# Redesigning a minibinder for a Hermetia illucens RNase H-like protein

The target is a reverse transcriptase/retrotransposon-derived protein with an RNase H-like domain, from Hermetia illucens.

Target sequence: MLHGWKKSVSEIHLLRALTISRYVFDSPHQVEKQLHICADASPKAYGSVAYIRSRNLDENIRISFLYAKSRLAPIRDKRITLPKMELCADLEAARMRCYLVEKLRVKFDSIYLWTDSKITLYWIRSSKFQKDVFVYNRVQEIQ

Starting binder: GEKFKFVLSDEAAQAMFNLFKDFFSRSADLVEKNSDKSEEELQKLFDSKEDNLYKIFLQNAEENDDLTEEEFIESLKKKIDALLS

In silico complex, binder last:
């Protein structure tokens, strides 16, 4: 019987993330490990990239790529504004955080999600209800 | 809980953020070059670029095990620029 069933791309990327995380977390020289996820968007695509920033005993910093995900913008919806695309990227980063924490089963000392969008950061930090359903639903999931 | 927060990009993280902004921008340009492809086909192209990014990080780490954070990021930038040029 052939065993050659093709693994999905997401399974391959998870296996790499597991390999990287074990290398980093099994190293006795690395004393602080931080998860960093950068969210960004353009008019046509959005996504996030995760890396581990670790500090070793000598205070040297190592940066290890962990995971990335890119998605196409909804091409048929020409009304999606750039701040809304940036919010989609923020949501992808929040989902990526949950996914990686669950799947890797390691304990990061800190987790940081980055955006350069002041508008989306305002939405995410606000306690006010957002009238726009697109924004409201995504902010609720991020919070 | 308290360890999970969105922040604005700052100077300490700016170089990494700029690298990934460039990566996303170039990935988005694939849509224009491949307007005749399905969403599934475009997603496979994005996945391939992620594989290349992973390989560049591994190569950079193996070659530069005693660099400052700034030196590591600059070396990584050069490799990514070369790949995407």
């Amino acid at each position: 019987m052939l065993h050659g069933w093709k693994k999905s791309v997401s399974e391959i990327h998870l296996l790499r993330a597991l390999t990287i995380s074990r290398y980093v977390f099994d190293s006795p020289h690395q004393v602080e490990k931080q998860l960093h996820i950068c969210a960004d968007a353009s008019p046509k695509a959005y996504g996030s990239v995760a890396y581990i920033r670790s500090r070793n005993l000598d205070e040297n910093i190592r940066i290890s790529f962990l995971y990335a995900k890119s998605r196409l913008a909804p091409i048929r919806d020409k009304r999606i504004t750039l701040p809304k695309m940036e919010l989609c990227a923020d949501l992808e980063a929040a989902r990526m955080r949950c996914y990686l924490v669950e799947k890797l089963r390691v304990k990061f000392d800190s987790i940081y999600l980055w955006t350069d969008s002041k508008i989306t950061l305002y939405w995410i930090r606000s306690s006010k209800f957002q009238k726009d359903v697109f924004v409201y639903n995504r902010v609720q999931e991020i919070q | 809980g308290e360890k999970f927060k969105f922040v604005l990009s700052d100077e300490a993280a700016q170089a990494m953020f700029n690298l990934f902004k460039d990566f996303f921008s170039r990935s988005a340009d694939l849509v224009e070059k491949n307007s005749d492809k399905s969403e599934e086909e475009l997603q496979k192209l994005f996945d391939s670029k992620e594989d290349n990014l992973y390989k560049i990080f591994l190569q950079n780490a193996e070659e530069n095990d005693d660099l400052t954070e700034e030196e590591f990021i600059e070396s990584l930038k050069k490799k990514i620029d070369a790949l995407l040029s």

All structures and outcomes here are computed predictions, not laboratory measurements.

## Round 1: leucine 53 to tyrosine, glutamate 69 to proline

Together, these substitutions are predicted to weaken binding, and the starting sequence remains the working design. In the binder's second helix, Leu53 rests against target Phe65, while in its third, Glu69 forms a salt bridge with target Arg53. The variant cannot be placed reliably. Proline removes the charge and may disturb the helix, but tyrosine could share the blame.

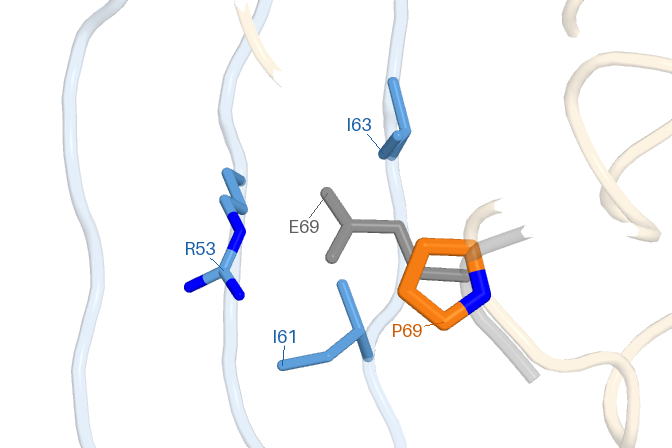
Glutamate 69 (gray) to proline (orange), overlaid on the earlier pose, with target Arg53, Ile61 and Ile63 in blue. These views use one predicted model apiece and draw its polar contacts as dashes; a bond that most other predictions lack is treated as absent in the text.

## Round 2: tyrosine 54 to asparagine

The modelled interaction gets much stronger, and this becomes the working design. Tyr54, in the second helix, lay against target Arg16 and Phe65. Asparagine instead touches target His13 and hydrogen-bonds to the backbone of Ala68. A small polar side chain probably suits this exposed backbone better than a bulky ring.

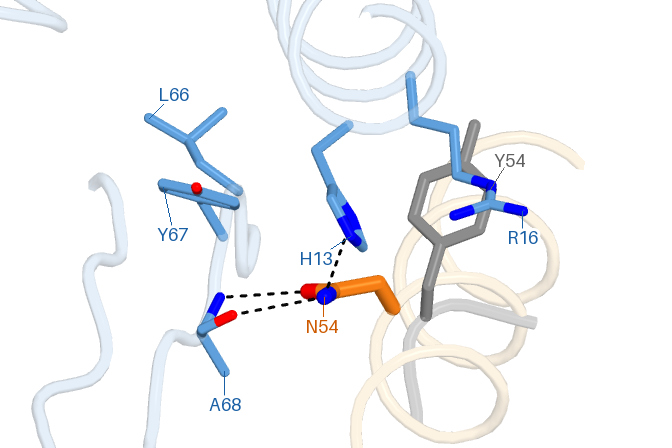
Tyrosine 54 to asparagine, with the old binder overlaid on the new pose, near target His13, Arg16 and Ala68.

## Round 3: alanine 61 to asparagine

This substitution is expected to hurt and is dropped. Ala61, in the second helix, sits against target Ile20 and Tyr23. Asparagine moves toward target Ser64 and Phe65, bonding to the latter's backbone, while binder Asp51 loses its salt bridge to target Arg16. The new hydrogen bond apparently cannot repay the lost nonpolar fit and charge pair.

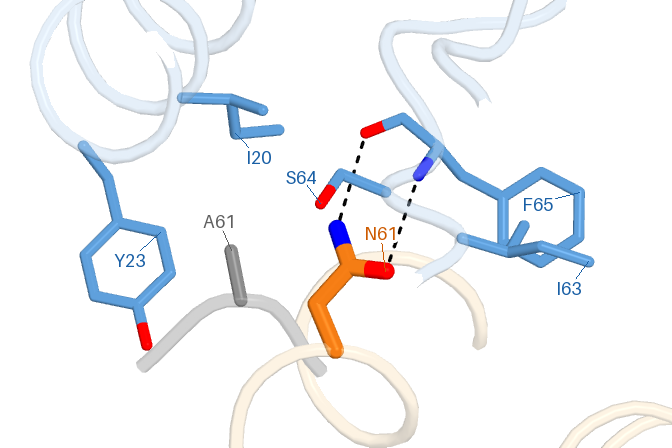
Alanine 61 to asparagine, with target Ile20, Tyr23, Ser64 and Phe65.

## Round 4: aspartate 51 to leucine

Predicted binding weakens sharply, so aspartate stays. From the second helix, Asp51 pairs with target Arg16. Leucine has no charge to offer the arginine, which may be why the variant finds no dependable pose.

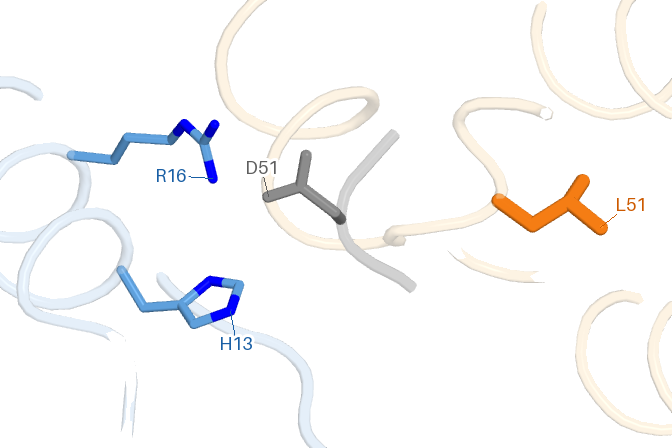
Aspartate 51 to leucine, overlaid on the earlier pose, beside target His13 and Arg16.

## Round 5: phenylalanine 4 to tyrosine

The modelled interaction is essentially unchanged, and the working design keeps phenylalanine. On the binder's strand, either ring lies against target Arg97, Ile111 and Leu113. Tyrosine adds a hydrogen bond to the backbone of target Ile142, perhaps gaining no more than its hydroxyl gives up in leaving water.

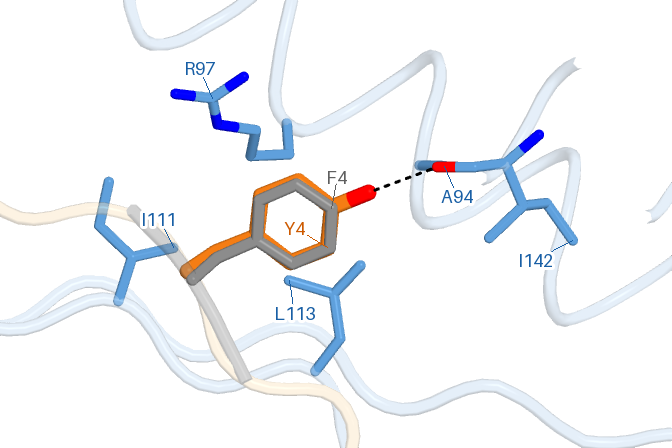
Phenylalanine 4 to tyrosine, among target Arg97, Ile111, Leu113 and Ile142.

## Round 6: glutamine 43 to methionine

Methionine is predicted to weaken binding greatly and is not kept. Both side chains, projecting from the second helix, only graze target Leu72. The contacts do not explain so large an effect.

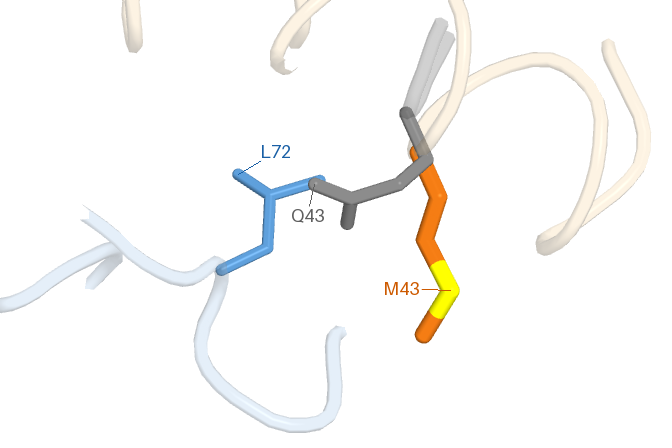
Glutamine 43 to methionine, near target Leu72.

## Round 7: aspartate 51 to asparagine

The modelled interaction gets much weaker, and Asp51 is retained. Asparagine has nearly the same shape, yet the salt bridge to target Arg16 fades to a glancing touch. Binder Ala61 also loses target Ile20. Taken with the leucine result, this suggests that the negative charge is what matters.

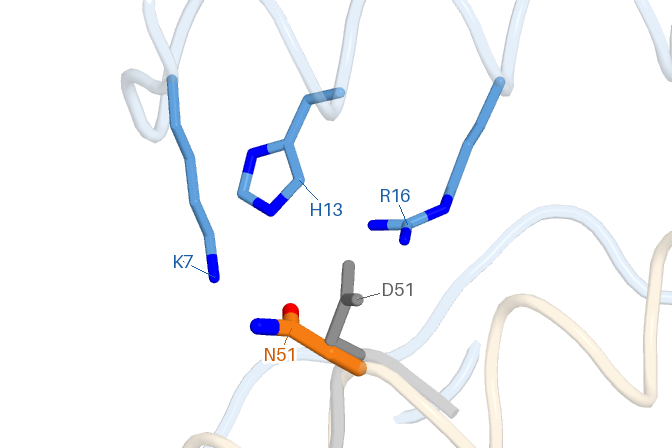
Aspartate 51 to asparagine, with target Lys7, His13 and Arg16.

## Round 8: leucine 8 to lysine

This substitution is expected to help greatly, and it joins the working design. Leu8, in the loop after the strand, lay against target Asp116 and Lys118, whereas lysine has no lasting partner.

The gain seems to come from the strand sliding along the target. Binder Phe4 leaves target Arg97 and Ile111 for Asp90 and Ala93, and binder Glu2 forms a salt bridge with target Arg97. Lysine's preference for water may encourage this new alignment.

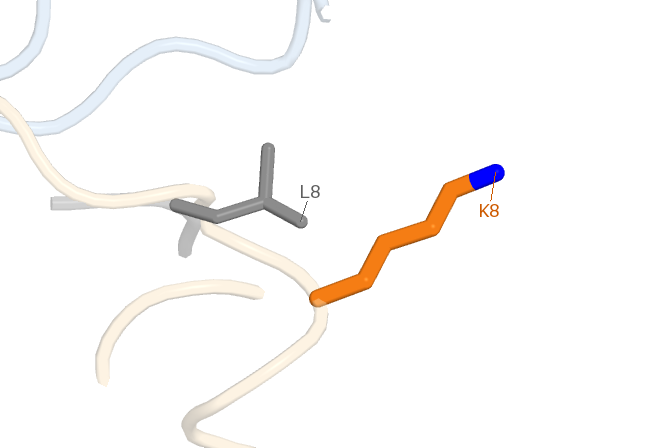
Leucine 8 to lysine, with the old binder overlaid on the new pose and no target residue close enough to draw.

## Round 9: valine 7 to glycine, alanine 12 to aspartate, glutamate 39 to aspartate

The trio is predicted to weaken binding severely and is discarded. At the strand's end, glycine still makes backbone hydrogen bonds but loses valine's packing against target Trp114, Thr115 and Asp116. Asp12, in the first helix, gains a salt bridge to target Arg53, while position 39 in the second stays peripheral.

Binder Phe4 returns to its earlier site and Glu2 loses target Arg97, suggesting that the strand slips back. Flexible glycine is a plausible cause, though it is not tested alone.

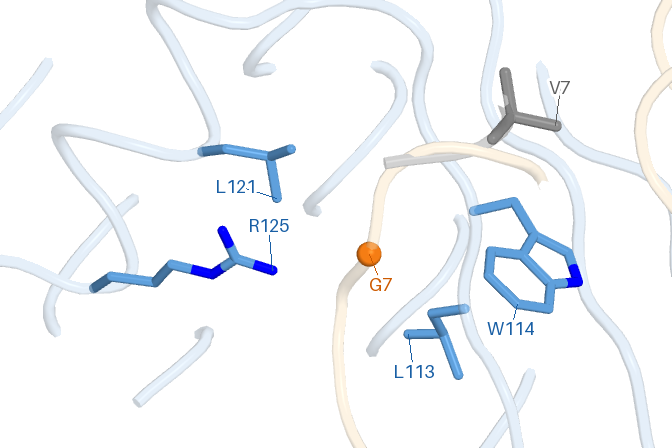
Valine 7 to glycine, with the old binder overlaid on the new pose, near target Leu113 and Trp114.

## Round 10: glutamate 32 to methionine, glutamate 39 to aspartate, phenylalanine 57 to methionine

The modelled interaction gets weaker, leaving the working design as it is. In the first helix, Met32 trades a salt bridge with target Lys44 for contact with Ile75. In the second, Asp39 gains a bridge to target Arg76, while Met57 keeps target Val49 and Phe65 but loses the ring's reach to Tyr67 and Ala68. Binder Asp51 also parts from target Arg16. Any of these losses could contribute.

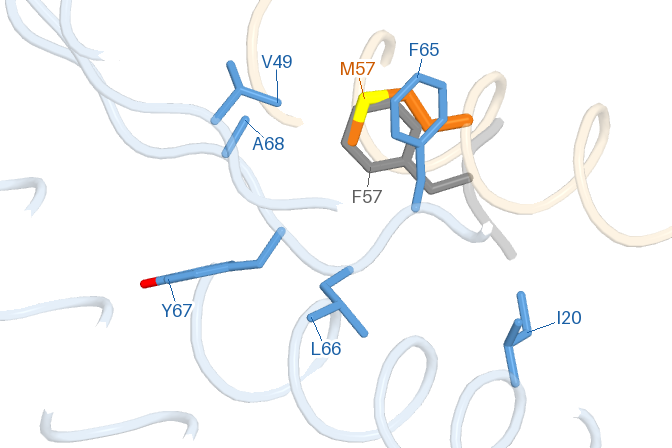
Phenylalanine 57 to methionine, with target Val49, Phe65, Tyr67 and Ala68.

## Round 11: phenylalanine 6 to isoleucine, alanine 28 to valine

This pair is predicted to strengthen binding, and both substitutions carry forward. On the strand, Ile6 keeps phenylalanine's contacts with target Asp116 and Lys118 but not Leu121. In the first helix, Val28 touches target Lys44, as alanine did. The contacts show no clear gain, although isoleucine's branched side chain generally favors strands.

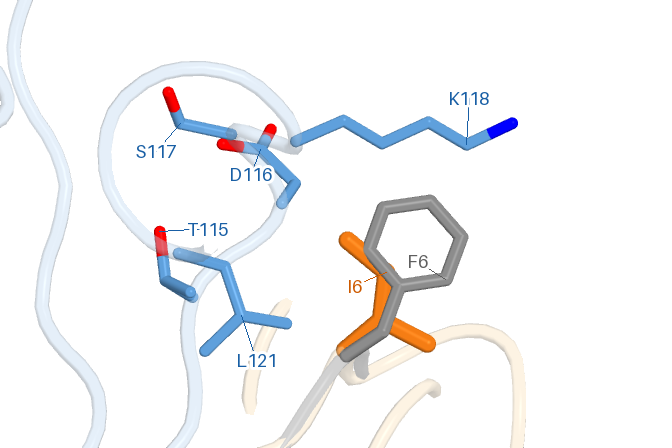
Phenylalanine 6 to isoleucine, beside target Asp116, Lys118 and Leu121.

## Round 12: glutamate 50 to aspartate, glutamate 62 to lysine

Predicted binding becomes far weaker, and neither second-helix substitution is kept. The shorter Asp50 preserves glutamate's hydrogen bonds to target Ser70 but loses contact with Ala68. Lys62 still rests on target Tyr23, with its charge reversed. Shorter reach or an added positive charge near an arginine-rich surface could be responsible, but the contacts change little.

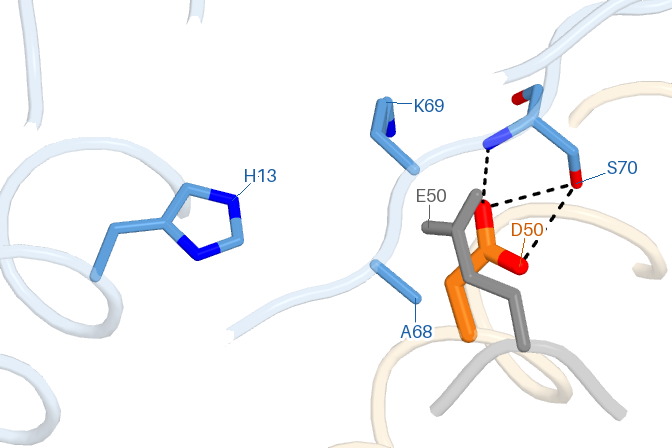
Glutamate 50 to aspartate, with target Ala68, Lys69 and Ser70.

## Round 13: phenylalanine 4 to valine, phenylalanine 17 to tyrosine, phenylalanine 57 to leucine

These substitutions are expected to hurt badly and are set aside. Val4 loses much of the ring's contact, including target Ala93, Ile124 and Ile142, and Leu57 loses target Val49. In the first helix, Tyr17 gains hydrogen bonds to target Ala39 and Asp116 but gives up packing on Trp114. Reduced nonpolar contact probably outweighs the new bonds, though no single substitution can be blamed.

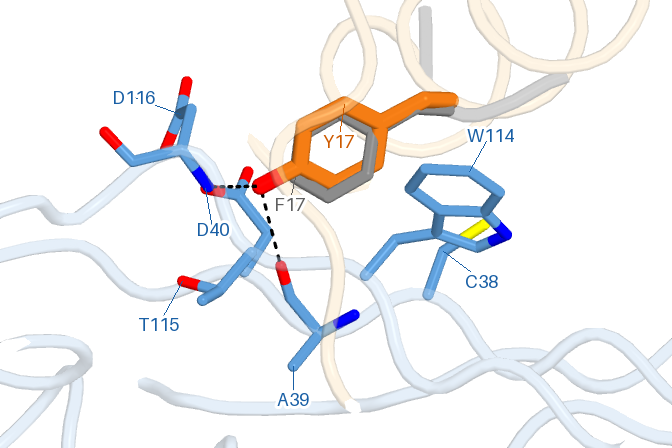
Phenylalanine 17 to tyrosine, among target Cys38, Ala39, Trp114 and Asp116.

## Round 14: leucine 67 to alanine

The modelled interaction weakens substantially, so leucine stays. Leu67, in the loop before the third helix, only brushes target Ile61, and alanine has no stable contact. Farther away, binder Phe20 loses target Asp40 and Gly47, and binder Met16 loses target Phe65. Leucine may therefore support the fold that positions other side chains.

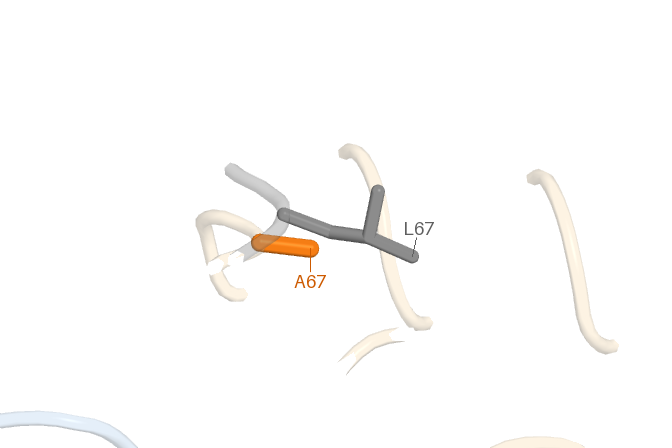
Leucine 67 to alanine, with the old binder overlaid on the new pose and no target residue near enough to show.

## Round 15: phenylalanine 4 to leucine, phenylalanine 57 to leucine

A large drop in predicted binding keeps both phenylalanines in place. Leu4 picks up target Trp114 and Leu121 but misses Ala93, Ile124 and Ile142. Leu57 holds only target Phe65, and binder Asp51 loses its bridge to target Arg16. As in round 13, smaller side chains seem to underfill these sites, but their effects cannot be separated.

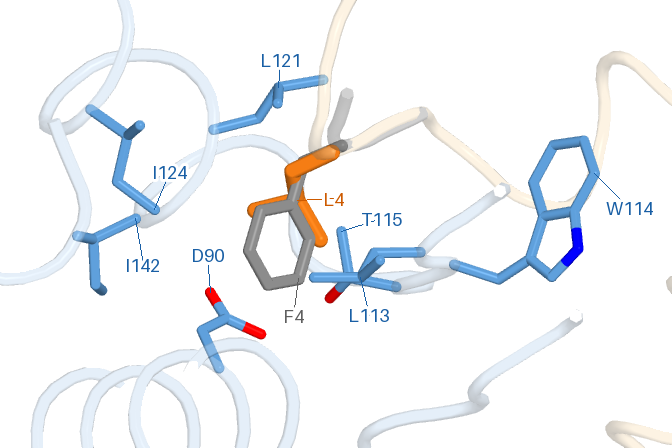
Phenylalanine 4 to leucine, with target Asp90, Leu113, Ile124 and Ile142.

## Round 16: lysine 3 to histidine, methionine 16 to proline, phenylalanine 24 to leucine

The modelled interaction gets stronger, and all three enter the working design. Just before the strand, His3 loses lysine's backbone hydrogen bond to target Leu113. In the first helix, Pro16 keeps target Tyr51 but not Ile63 or Phe65, while Leu24 keeps target Ala41, Ala45 and Tyr46 but not Ser70.

Those losses do not explain the improvement. A subtle repositioning might, since binder Glu50 gains a hydrogen bond to target His13 and binder Asn54 now touches target Arg16.

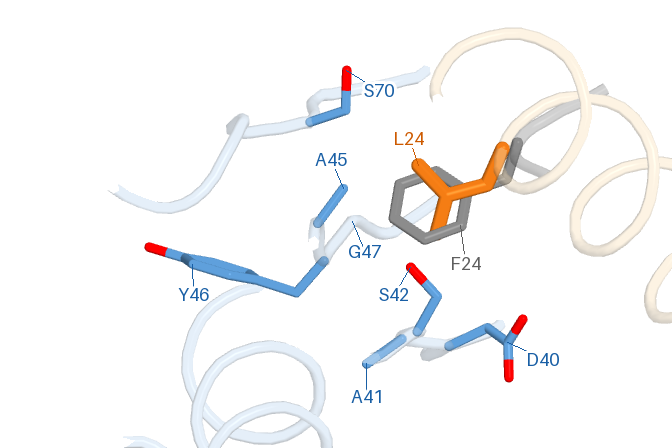
Phenylalanine 24 to leucine, with target Ala41, Ala45, Tyr46 and Ser70.

## Round 17: aspartate 51 to serine, phenylalanine 57 to tyrosine, aspartate 66 to asparagine

This combination is predicted to weaken binding and is not adopted. Ser51 replaces the salt bridge to target Arg16 with a hydrogen bond to Lys7. Tyr57 keeps phenylalanine's partners, and in the loop after the second helix, Asn66 loses a faint contact with target Arg62. Given rounds 4 and 7, the missing charge at 51 is the likeliest cause.

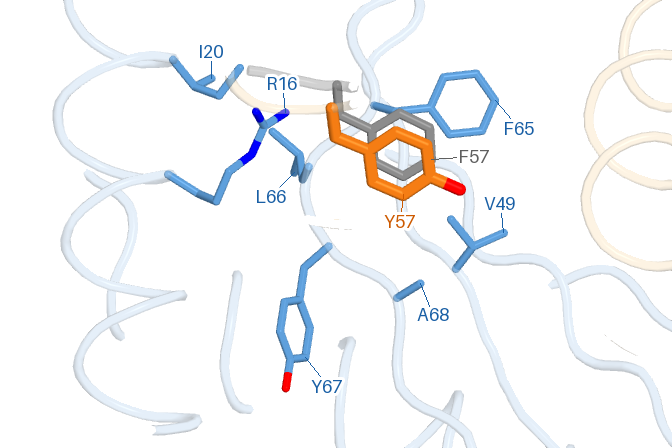
Phenylalanine 57 to tyrosine, against target Val49, Phe65 and Tyr67.

## Round 18: phenylalanine 72 to methionine

Predicted binding holds about steady, and phenylalanine remains. In the third helix, Met72 keeps target Ile63 but loses Phe65. Binder Leu19 now touches that target ring, which may compensate.

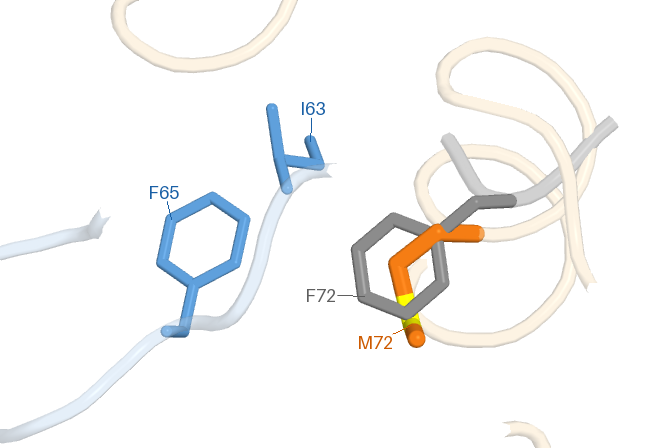
Phenylalanine 72 to methionine, beside target Ile63 and Phe65.

## The final design

The best design comes from round 16 and is predicted to bind far more strongly than the start, with a confidently modelled interface. It carries His3, Ile6, Lys8, Pro16, Leu24, Val28 and Asn54.

Final binder: GEHFKIVKSDEAAQAPFNLFKDFLSRSVDLVEKNSDKSEEELQKLFDSKEDNLNKIFLQNAEENDDLTEEEFIESLKKKIDALLS

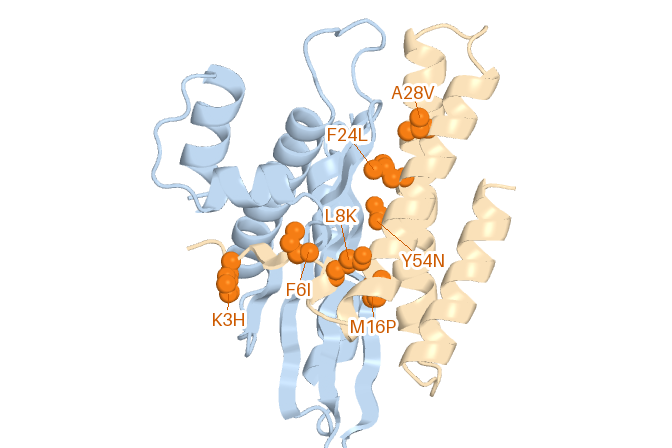
The final complex, with the target in pale blue, the binder in pale orange and substituted side chains as orange spheres.

## What this target wants from a binder

The predictions favor a strand paired with the backbone of target Leu113 and Thr115. On the binder, Phe4 fills the site lined by target Ala93, Ile124 and Ile142, Val7 covers target Trp114, and lysine at 8 does better than leucine.

In the binder's first helix, Phe17 and Phe20 cover the target's sheet, while Lys21 pairs with target Asp40 and Asp116. Its second helix has the clearest preferences: a negative charge at 51 for target Arg16, a small polar asparagine at 54 for the backbone of target Ala68, and a compact alanine at 61 against target Ile20 and Tyr23. Glu50, reaching target Ser70, and Phe57, against target Val49 and Phe65, also look worth keeping, though they are changed only in combinations.

The predictions argue against neutralizing binder Asp51, shrinking the rings at 4 and 57 together, or trading nonpolar packing for extra hydrogen bonds. Sparse contact is no guarantee that a position is free to change, since replacing binder Gln43 with methionine or Leu67 with alanine greatly weakens the modelled interaction.